# Shaping a nanobody against a FeoA-like protein

The target is the ferrous iron transporter FeoA-like domain-containing protein from the Terrabacteria group.

Target sequence: MQPLTKVMQGATCTVKWALGLPETVEKLHELKIEQGSKLQVVCKSSDYMIIGVGSKRYAVGNEIAGRIQV

Starting nanobody, numbered sequentially rather than by an antibody scheme: EVQLLESGGGLVQPGGSLRLSCAASGFTFSSYAMSWVRQAPGKGPEWVSGIDSKTNKKYYADSVQGRFTISRDNSKNTLYLQMNSLRAEDTAVYYCARGLDDGGFIFRVDDDFDSRGQGTLVTVSS

In silico complex, binder last:
């Protein structure tokens, strides 16, 4: 199990769980970023990453991405 | 009601500069991360730049790094994008977008990004 921020760009992974403020976790679930979801790491930068969830793309700060365990 | 109104676009020669503005209303502007997303004719939206709400940390796509500068003025509820060294591939309609969470940096960057205005057209052409 590792934080999403450790996954290499271009790789696909499966979400195990996410931690954070209740509102942030609820928002992630609305975006289908929840246990069992497959994520693609589309792009990584020093402070954020772009992830794919199905056909959708999100720019996510590393503080939030680091709380998503895969 | 959330409203975002983009302005400042126009026709400019390659190598030129433009400054875009986004007037925001209907929400606590200072509490949200903000970003610019552009859409070239016939293409999907491309995330360009973002700025968080707490530290004013700035984020840029590789395609614009070093040429564009995002900023915000919370006293005027306004987001800015200074675009320098413009290229033909920067031609697009530029939209501002509010972050999805008032405490974090999360933006939708596909075809359904959170935009409230018509956008502002930037054309870079000789």

All structures here are computed, and every effect on binding is judged from those models rather than measured.

## CDR3 and CDR2 along the target strand

The first candidate makes the CDR3 substitutions p.Asp101Pro and p.Arg108Pro, and is predicted to be about level with the starting design, our initial template. Binder Arg108 lies against target Tyr58 and close to the like charge of target Lys56. Proline keeps the tyrosine contact without that charge, while Pro101 reaches target Glu23. Removing an apparent repulsion brings no net benefit in this pairing, and the template, meaning the best design so far, stays.

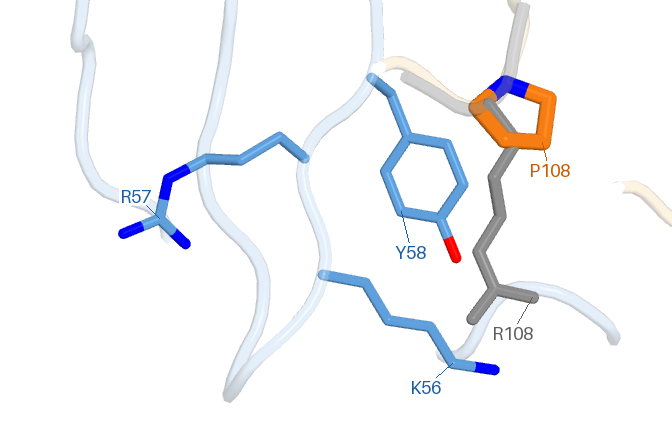
The p.Arg108Pro site, with the old side chain in gray, the new one in orange, and target Lys56, Arg57 and Tyr58 in blue. Only one of the repeated predictions is pictured each time, with dashes for its possible hydrogen bonds; a bond that most other predictions lack is treated as absent in the text.

Combining p.Lys57Asp in CDR2 with p.Phe105Val in CDR3 gives a predicted loss. In the template, binder Lys57 forms a salt bridge with target Asp47, and Phe105 rests on target Gly61, their backbones hydrogen bonded. Aspartate would put one acid beside another, a plausible cost, but the candidate cannot be placed reliably enough to check.

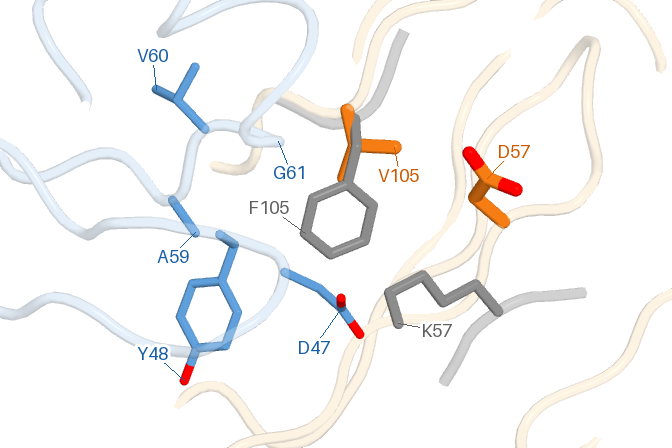
Substitutions p.Phe105Val and p.Lys57Asp with target Asp47, Tyr48 and Gly61.

With p.Leu100Ile and p.Asp110Gln, the modelled interaction gets weaker. Binder Leu100 normally meets Lys27 and Leu31 on a target helix, while Asp110 lies against target Lys56 and Arg57 and hydrogen bonds to the latter's backbone. Glutamine gives up a negative charge beside these basic residues, which may matter, although the new binding geometry is uncertain.

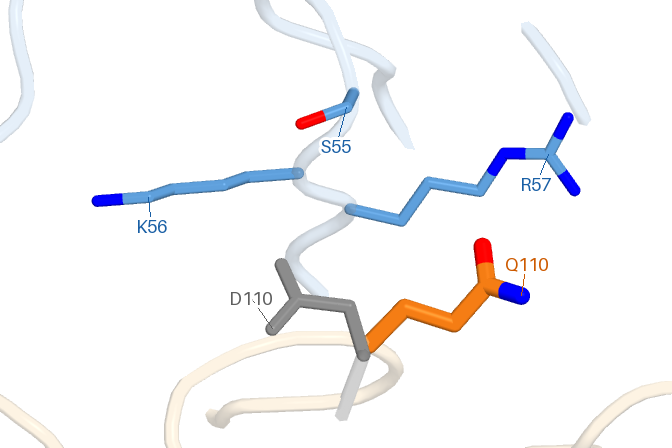
The p.Asp110Gln site beside target Ser55, Lys56 and Arg57.

The pair p.Val109Asp and p.Asp110Tyr comes out behind in the prediction. Binder Val109 bonds backbone to backbone with target Arg57 and sits against that residue and target Tyr58. No dependable complex emerges, so we can only infer that a charge is costly in this packed position, or that tyrosine replaces the neighbouring acid poorly.

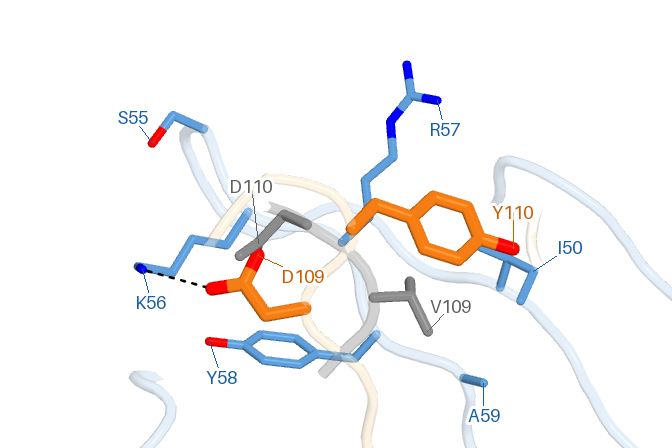
Substitutions p.Val109Asp and p.Asp110Tyr near target Ile50, Lys56, Arg57 and Tyr58.

A candidate carrying p.Phe107Leu and p.Arg108Met is predicted to bind more weakly. The template's Phe107 holds target Ala59 through a backbone hydrogen bond, which leucine could also make, and methionine removes the positive charge near target Lys56. The old contacts do not explain the loss, and the new ones cannot be assigned.

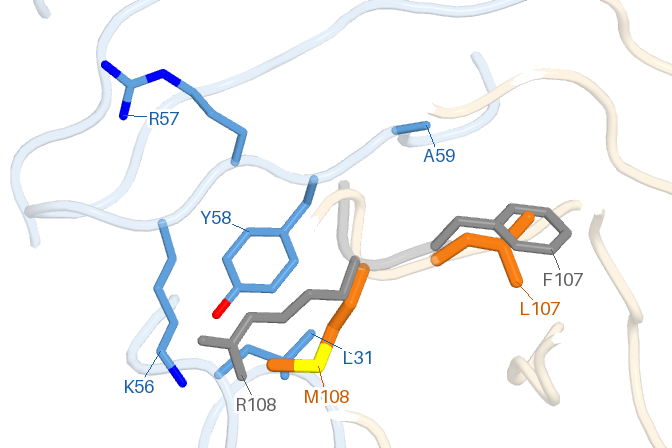
Substitutions p.Arg108Met and p.Phe107Leu with target Leu31, Lys56, Tyr58 and Ala59.

Introducing p.Gly104Pro and p.Phe105Ile weakens the modelled interaction. Binder Gly104 only grazes target Ile64, but it adjoins the backbone bond between Phe105 and target Gly61. Proline followed by a beta-branched residue restricts the loop and might disturb that pairing, though there is no trustworthy arrangement to inspect.

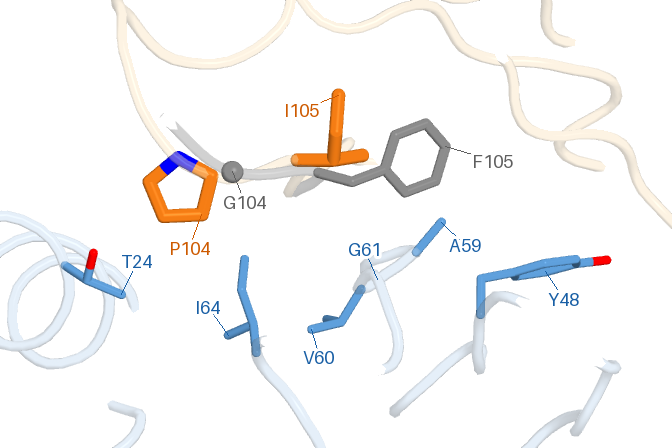
Substitutions p.Phe105Ile and p.Gly104Pro near target Thr24, Gly61 and Ile64.

## CDR3 between the helices and the strand

Together, p.Leu100Trp, p.Phe107Val and p.Asp112Trp leave the prediction essentially unchanged. The larger Trp100 keeps target Lys27 and trades target Leu31 for Thr24 and Ile64. Val107 preserves the backbone bond to target Ala59, so that bond needs no aromatic ring, and position 112 has no lasting partner before or after. CDR2 also picks up contacts with target Gly61 and Glu63, yet the starting design remains the template.

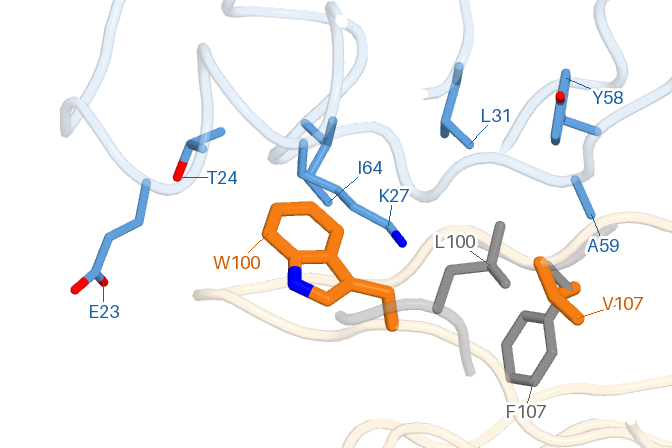
Substitutions p.Leu100Trp and p.Phe107Val with target Thr24, Lys27, Leu31, Ala59 and Ile64.

The combination of p.Gly104Ala and p.Arg108Pro comes out ahead in the prediction. Ala104 brushes target Thr24 as well as Ile64, and Pro108 keeps target Tyr58 while removing the charge beside target Lys56. Elsewhere, target Arg57 gains a salt bridge with binder Asp110 and a hydrogen bond with the backbone of framework Pro45, and binder Ile106 reaches target Leu28.

Both substitutions limit backbone freedom, which may settle the loop. Since Pro108 brings no gain alongside p.Asp101Pro, the credit belongs to this pair, and both enter the template.

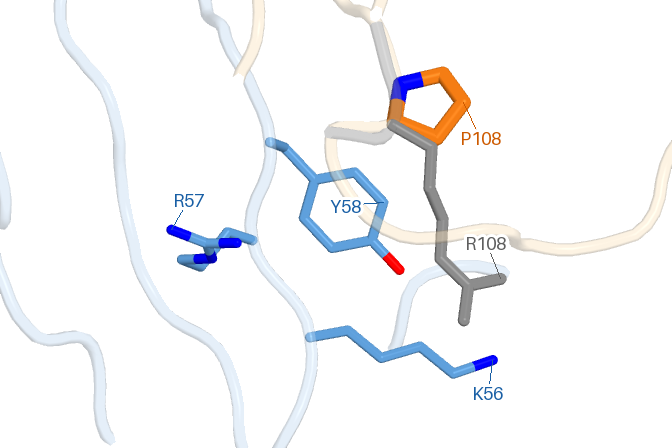
The p.Arg108Pro site with target Lys56, Arg57 and Tyr58.

On this template, p.Leu100Trp, p.Phe107Tyr and p.Asp112Trp produce a large predicted loss. Before substitution, Leu100 touches target Lys27, Phe107 bonds to target Ala59, and Asp112 now has a salt bridge with target Lys56. Tryptophan cannot supply that bridge, and the added bulk may be hard to accommodate, but the candidate's placement is too uncertain to separate these possibilities.

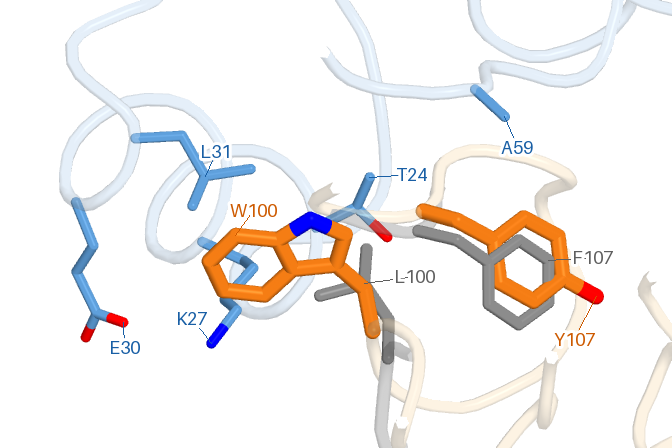
Substitutions p.Leu100Trp and p.Phe107Tyr, laid onto the earlier design's pose, near target Lys27, Leu31 and Ala59.

The candidate with p.Asp102Pro, p.Phe105Ile and p.Ile106Val falls behind in the prediction. Pro102 loses the aspartate's hydrogen bond to target Thr24. Ile105 keeps its backbone bond to target Gly61 but exchanges target Tyr48 and Val60 for Glu63. The shorter Val106 touches target Tyr58 and Val60 and no longer reaches target Leu28 or Ile64. Poorer filling of this hydrophobic patch may contribute, despite new contacts elsewhere in the loop.

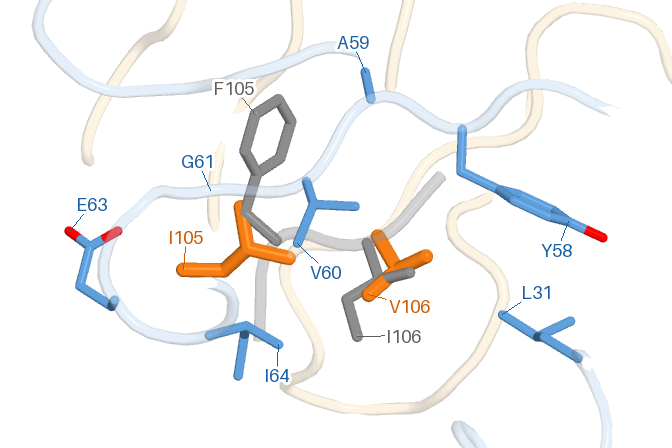
Substitutions p.Ile106Val and p.Phe105Ile among target Tyr58, Val60, Gly61, Glu63 and Ile64.

With p.Leu100Trp and p.Pro108Ala, the modelled interaction gets much weaker. The template has Leu100 against target Lys27 and Pro108 against target Tyr58, whereas the candidate finds no convincing fit. Alanine may loosen a loop that proline holds in shape, but the bulky tryptophan could also be responsible in this setting.

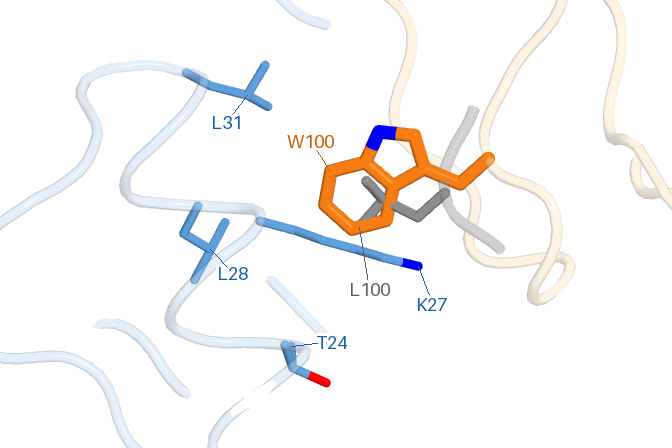
The p.Leu100Trp site with target Thr24, Lys27, Leu28 and Leu31.

A predicted loss follows from p.Phe105Tyr and p.Asp110Trp. Tyr105 retains the backbone bond to target Gly61 but loses the packing against target Tyr48, Val60 and Gly61. Trp110 merely skims target Arg57, giving up the aspartate's salt bridge and hydrogen bond. The links from binder Pro45 to target Arg57 and binder Asp112 to target Lys56 also disappear, suggesting that a small acid suits this basic patch better than a large ring.

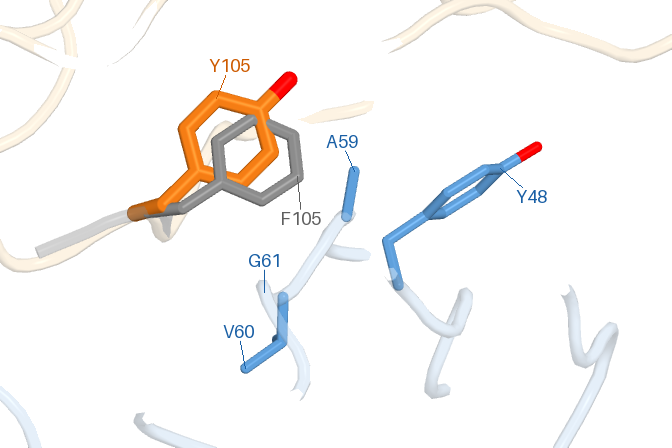
The p.Phe105Tyr site beside target Tyr48, Ala59, Val60 and Gly61.

## Side chains around the paired backbones

The substitutions p.Tyr59Asn, p.Leu100Tyr and p.Val109Ile make little difference to the prediction. In CDR2, the smaller Asn59 keeps only a glancing contact with target Asp47. Tyr100 spans target Leu31 as well as Lys27, and Ile109 adds target Ala59 to valine's contacts with target Ile50, Arg57 and Tyr58. Gains and losses may cancel, and the template is retained.

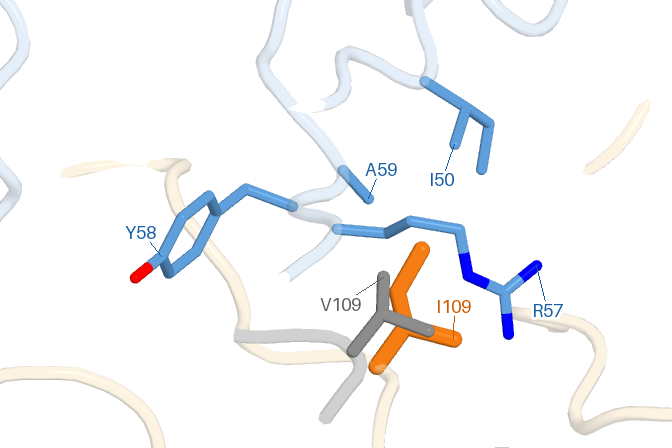
The p.Val109Ile site with target Ile50, Arg57, Tyr58 and Ala59.

A candidate combining p.Lys57Ile, p.Asp101His and p.Val109Gln is predicted to bind far more weakly. In this template, binder Lys57 hardly meets target Asp47 and Asp101 has no regular partner, while Val109 nestles against target Ile50, Arg57 and Tyr58. A polar glutamine in that packed site is the natural suspect, but it is not tested alone and the resulting complex is unreliable.

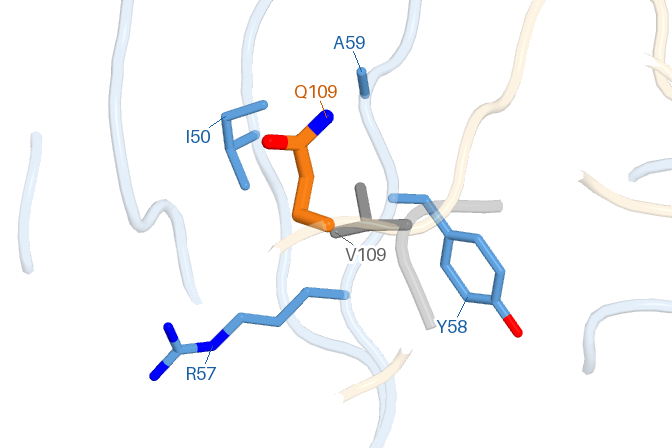
The p.Val109Gln site among target Ile50, Arg57, Tyr58 and Ala59.

Pairing p.Phe105Pro with p.Val109Ile yields a large predicted gain. Pro105 leaves target Tyr48 and Val60 and lies against target Gly61, Glu63 and Ile64, where the strand gives way to a helix. The backbone bond to target Gly61 survives, since proline lacks an amide hydrogen but can still accept through its carbonyl. Ile109 keeps valine's partners with a slightly larger side chain.

Binder Tyr59 and Asp62 gain contacts with target Gly61 and Tyr48 respectively, although Asp112 loses its salt bridge and binder Asp52 now sits near the like charge of target Glu63. Proline may preshape the loop while isoleucine fills its site more fully. Neither effect is isolated, and both substitutions join the template.

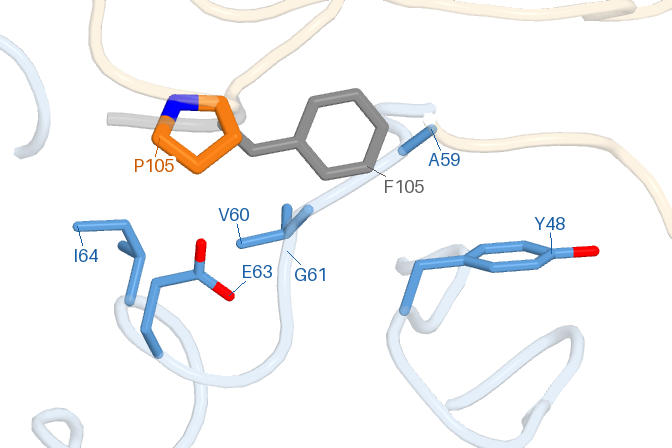
The p.Phe105Pro site with target Tyr48, Val60, Gly61, Glu63 and Ile64.

## The helix face and the adjoining hydrophobic patch

With p.Asp52Asn, p.Asp101Pro and p.Ala104Ile, the nanobody is predicted to bind more tightly. Asn52 in CDR2 makes no lasting contact but removes the negative charge near target Glu63. Pro101 replaces a salt bridge to target Lys27 with packing, and Ile104 reaches target Thr24 and Lys27, where alanine only brushed target Ile64. Binder Lys57 also regains its bridge to target Asp47.

Lysine has a long hydrocarbon stem, so nonpolar cover of this helix may help, as may the relief of repulsion. All three substitutions are carried forward.

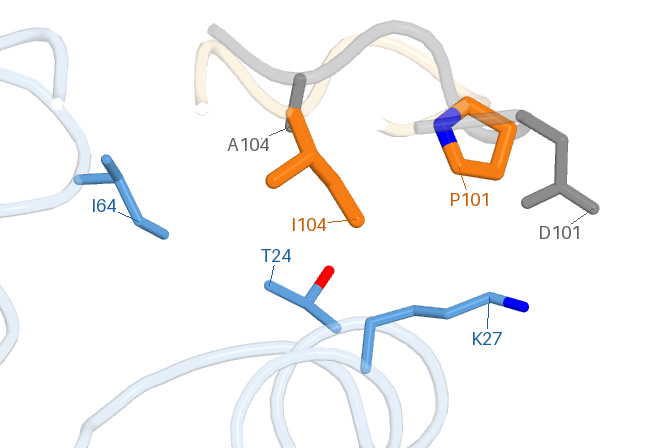
Substitutions p.Ala104Ile and p.Asp101Pro beside target Thr24, Lys27 and Ile64.

The pair p.Pro101Met and p.Ile109Leu comes out far behind in the prediction. Met101 loses proline's contact with target Lys27. Leu109 still touches and hydrogen bonds to target Arg57 but lets go of target Ile50 and Tyr58, and CDR2 loses contacts with target Asp47 and Tyr48. Valine and isoleucine both branch at the beta carbon and leucine does not, so shape may matter at 109 beyond hydrophobicity.

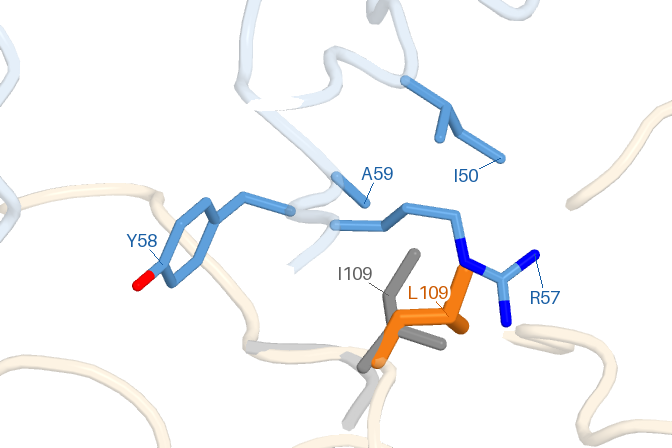
The p.Ile109Leu site with target Ile50, Arg57, Tyr58 and Ala59.

The modelled interaction weakens sharply with p.Ile106Leu, p.Phe107Leu and p.Asp112Leu. The template's Ile106 sits among target Leu31, Tyr58, Val60 and Ile64, Phe107 rests on and bonds to target Ala59, and Asp112 touches target Lys56. Altered branching at 106 might spoil a close fit, but without a credible complex the loss cannot be traced to any one leucine.

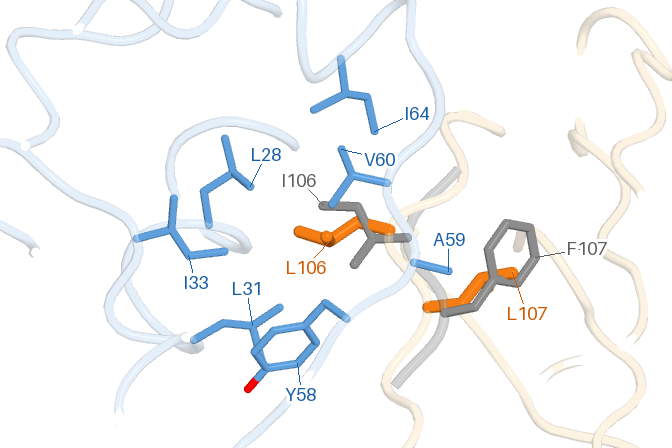
Substitutions p.Ile106Leu and p.Phe107Leu among target Leu31, Tyr58, Ala59, Val60 and Ile64.

Making p.Pro105Val and p.Phe107Tyr brings a large predicted loss. Val105 keeps proline's contacts with target Gly61, Glu63 and Ile64, and Tyr107 keeps phenylalanine's with target Ala59, backbone bonds included. The contacts therefore do not explain the result. Lost loop rigidity or an awkward hydroxyl are possibilities, and neither substitution is kept.

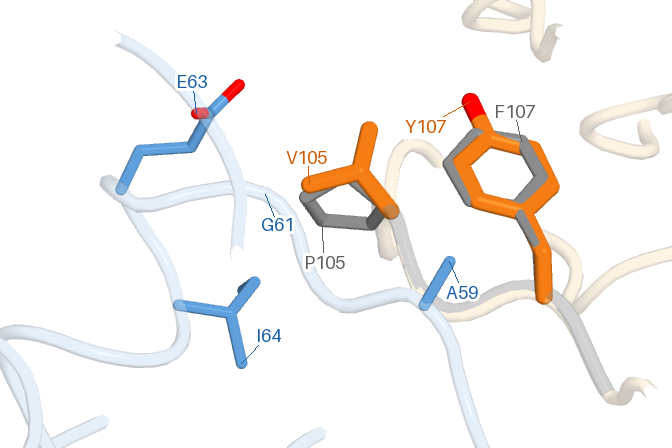
Substitutions p.Pro105Val and p.Phe107Tyr with target Ala59, Gly61, Glu63 and Ile64.

## The whole interface

The best design carries p.Asp52Asn, p.Asp101Pro, p.Gly104Ile, p.Phe105Pro, p.Arg108Pro and p.Val109Ile. It comes out far ahead of the starting nanobody in the prediction, with a confidently modelled interface.

Final sequence: EVQLLESGGGLVQPGGSLRLSCAASGFTFSSYAMSWVRQAPGKGPEWVSGINSKTNKKYYADSVQGRFTISRDNSKNTLYLQMNSLRAEDTAVYYCARGLPDGIPIFPIDDDFDSRGQGTLVTVSS

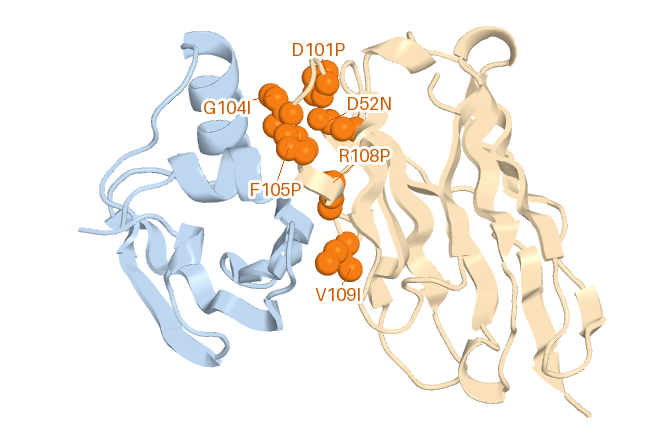
The whole final complex, with the target in pale blue, the binder in pale orange and the side chains that differ from the start as orange spheres.

The predictions favor a CDR3 whose backbone pairs with the target strand, joining binder positions 105, 107 and 109 to target Gly61, Ala59 and Arg57. Along this stretch they favor prolines at 105 and 108, phenylalanine at 107, isoleucine at 106 in the hydrophobic patch between strand and helices, and a beta-branched hydrophobic residue at 109 against target Ile50.

Around that core, the preferred design covers target Thr24, Lys27 and Leu31 with nonpolar residues at binder positions 100, 101 and 104, and presents aspartates at 110 and 112 to target Lys56 and Arg57. Binder Trp47 and Tyr59 lay their rings against target Tyr48, binder Lys57 pairs with target Asp47, and binder position 52 is neutral.

The predictions argue against like charges across the interface, polar residues or leucine at 109, a shorter or differently branched side chain at 106, tyrosine at 105 or 107, and giving up the acid at 110 or the established prolines. Because every candidate combines substitutions, these preferences are inferred from combinations and may depend on the surrounding loop.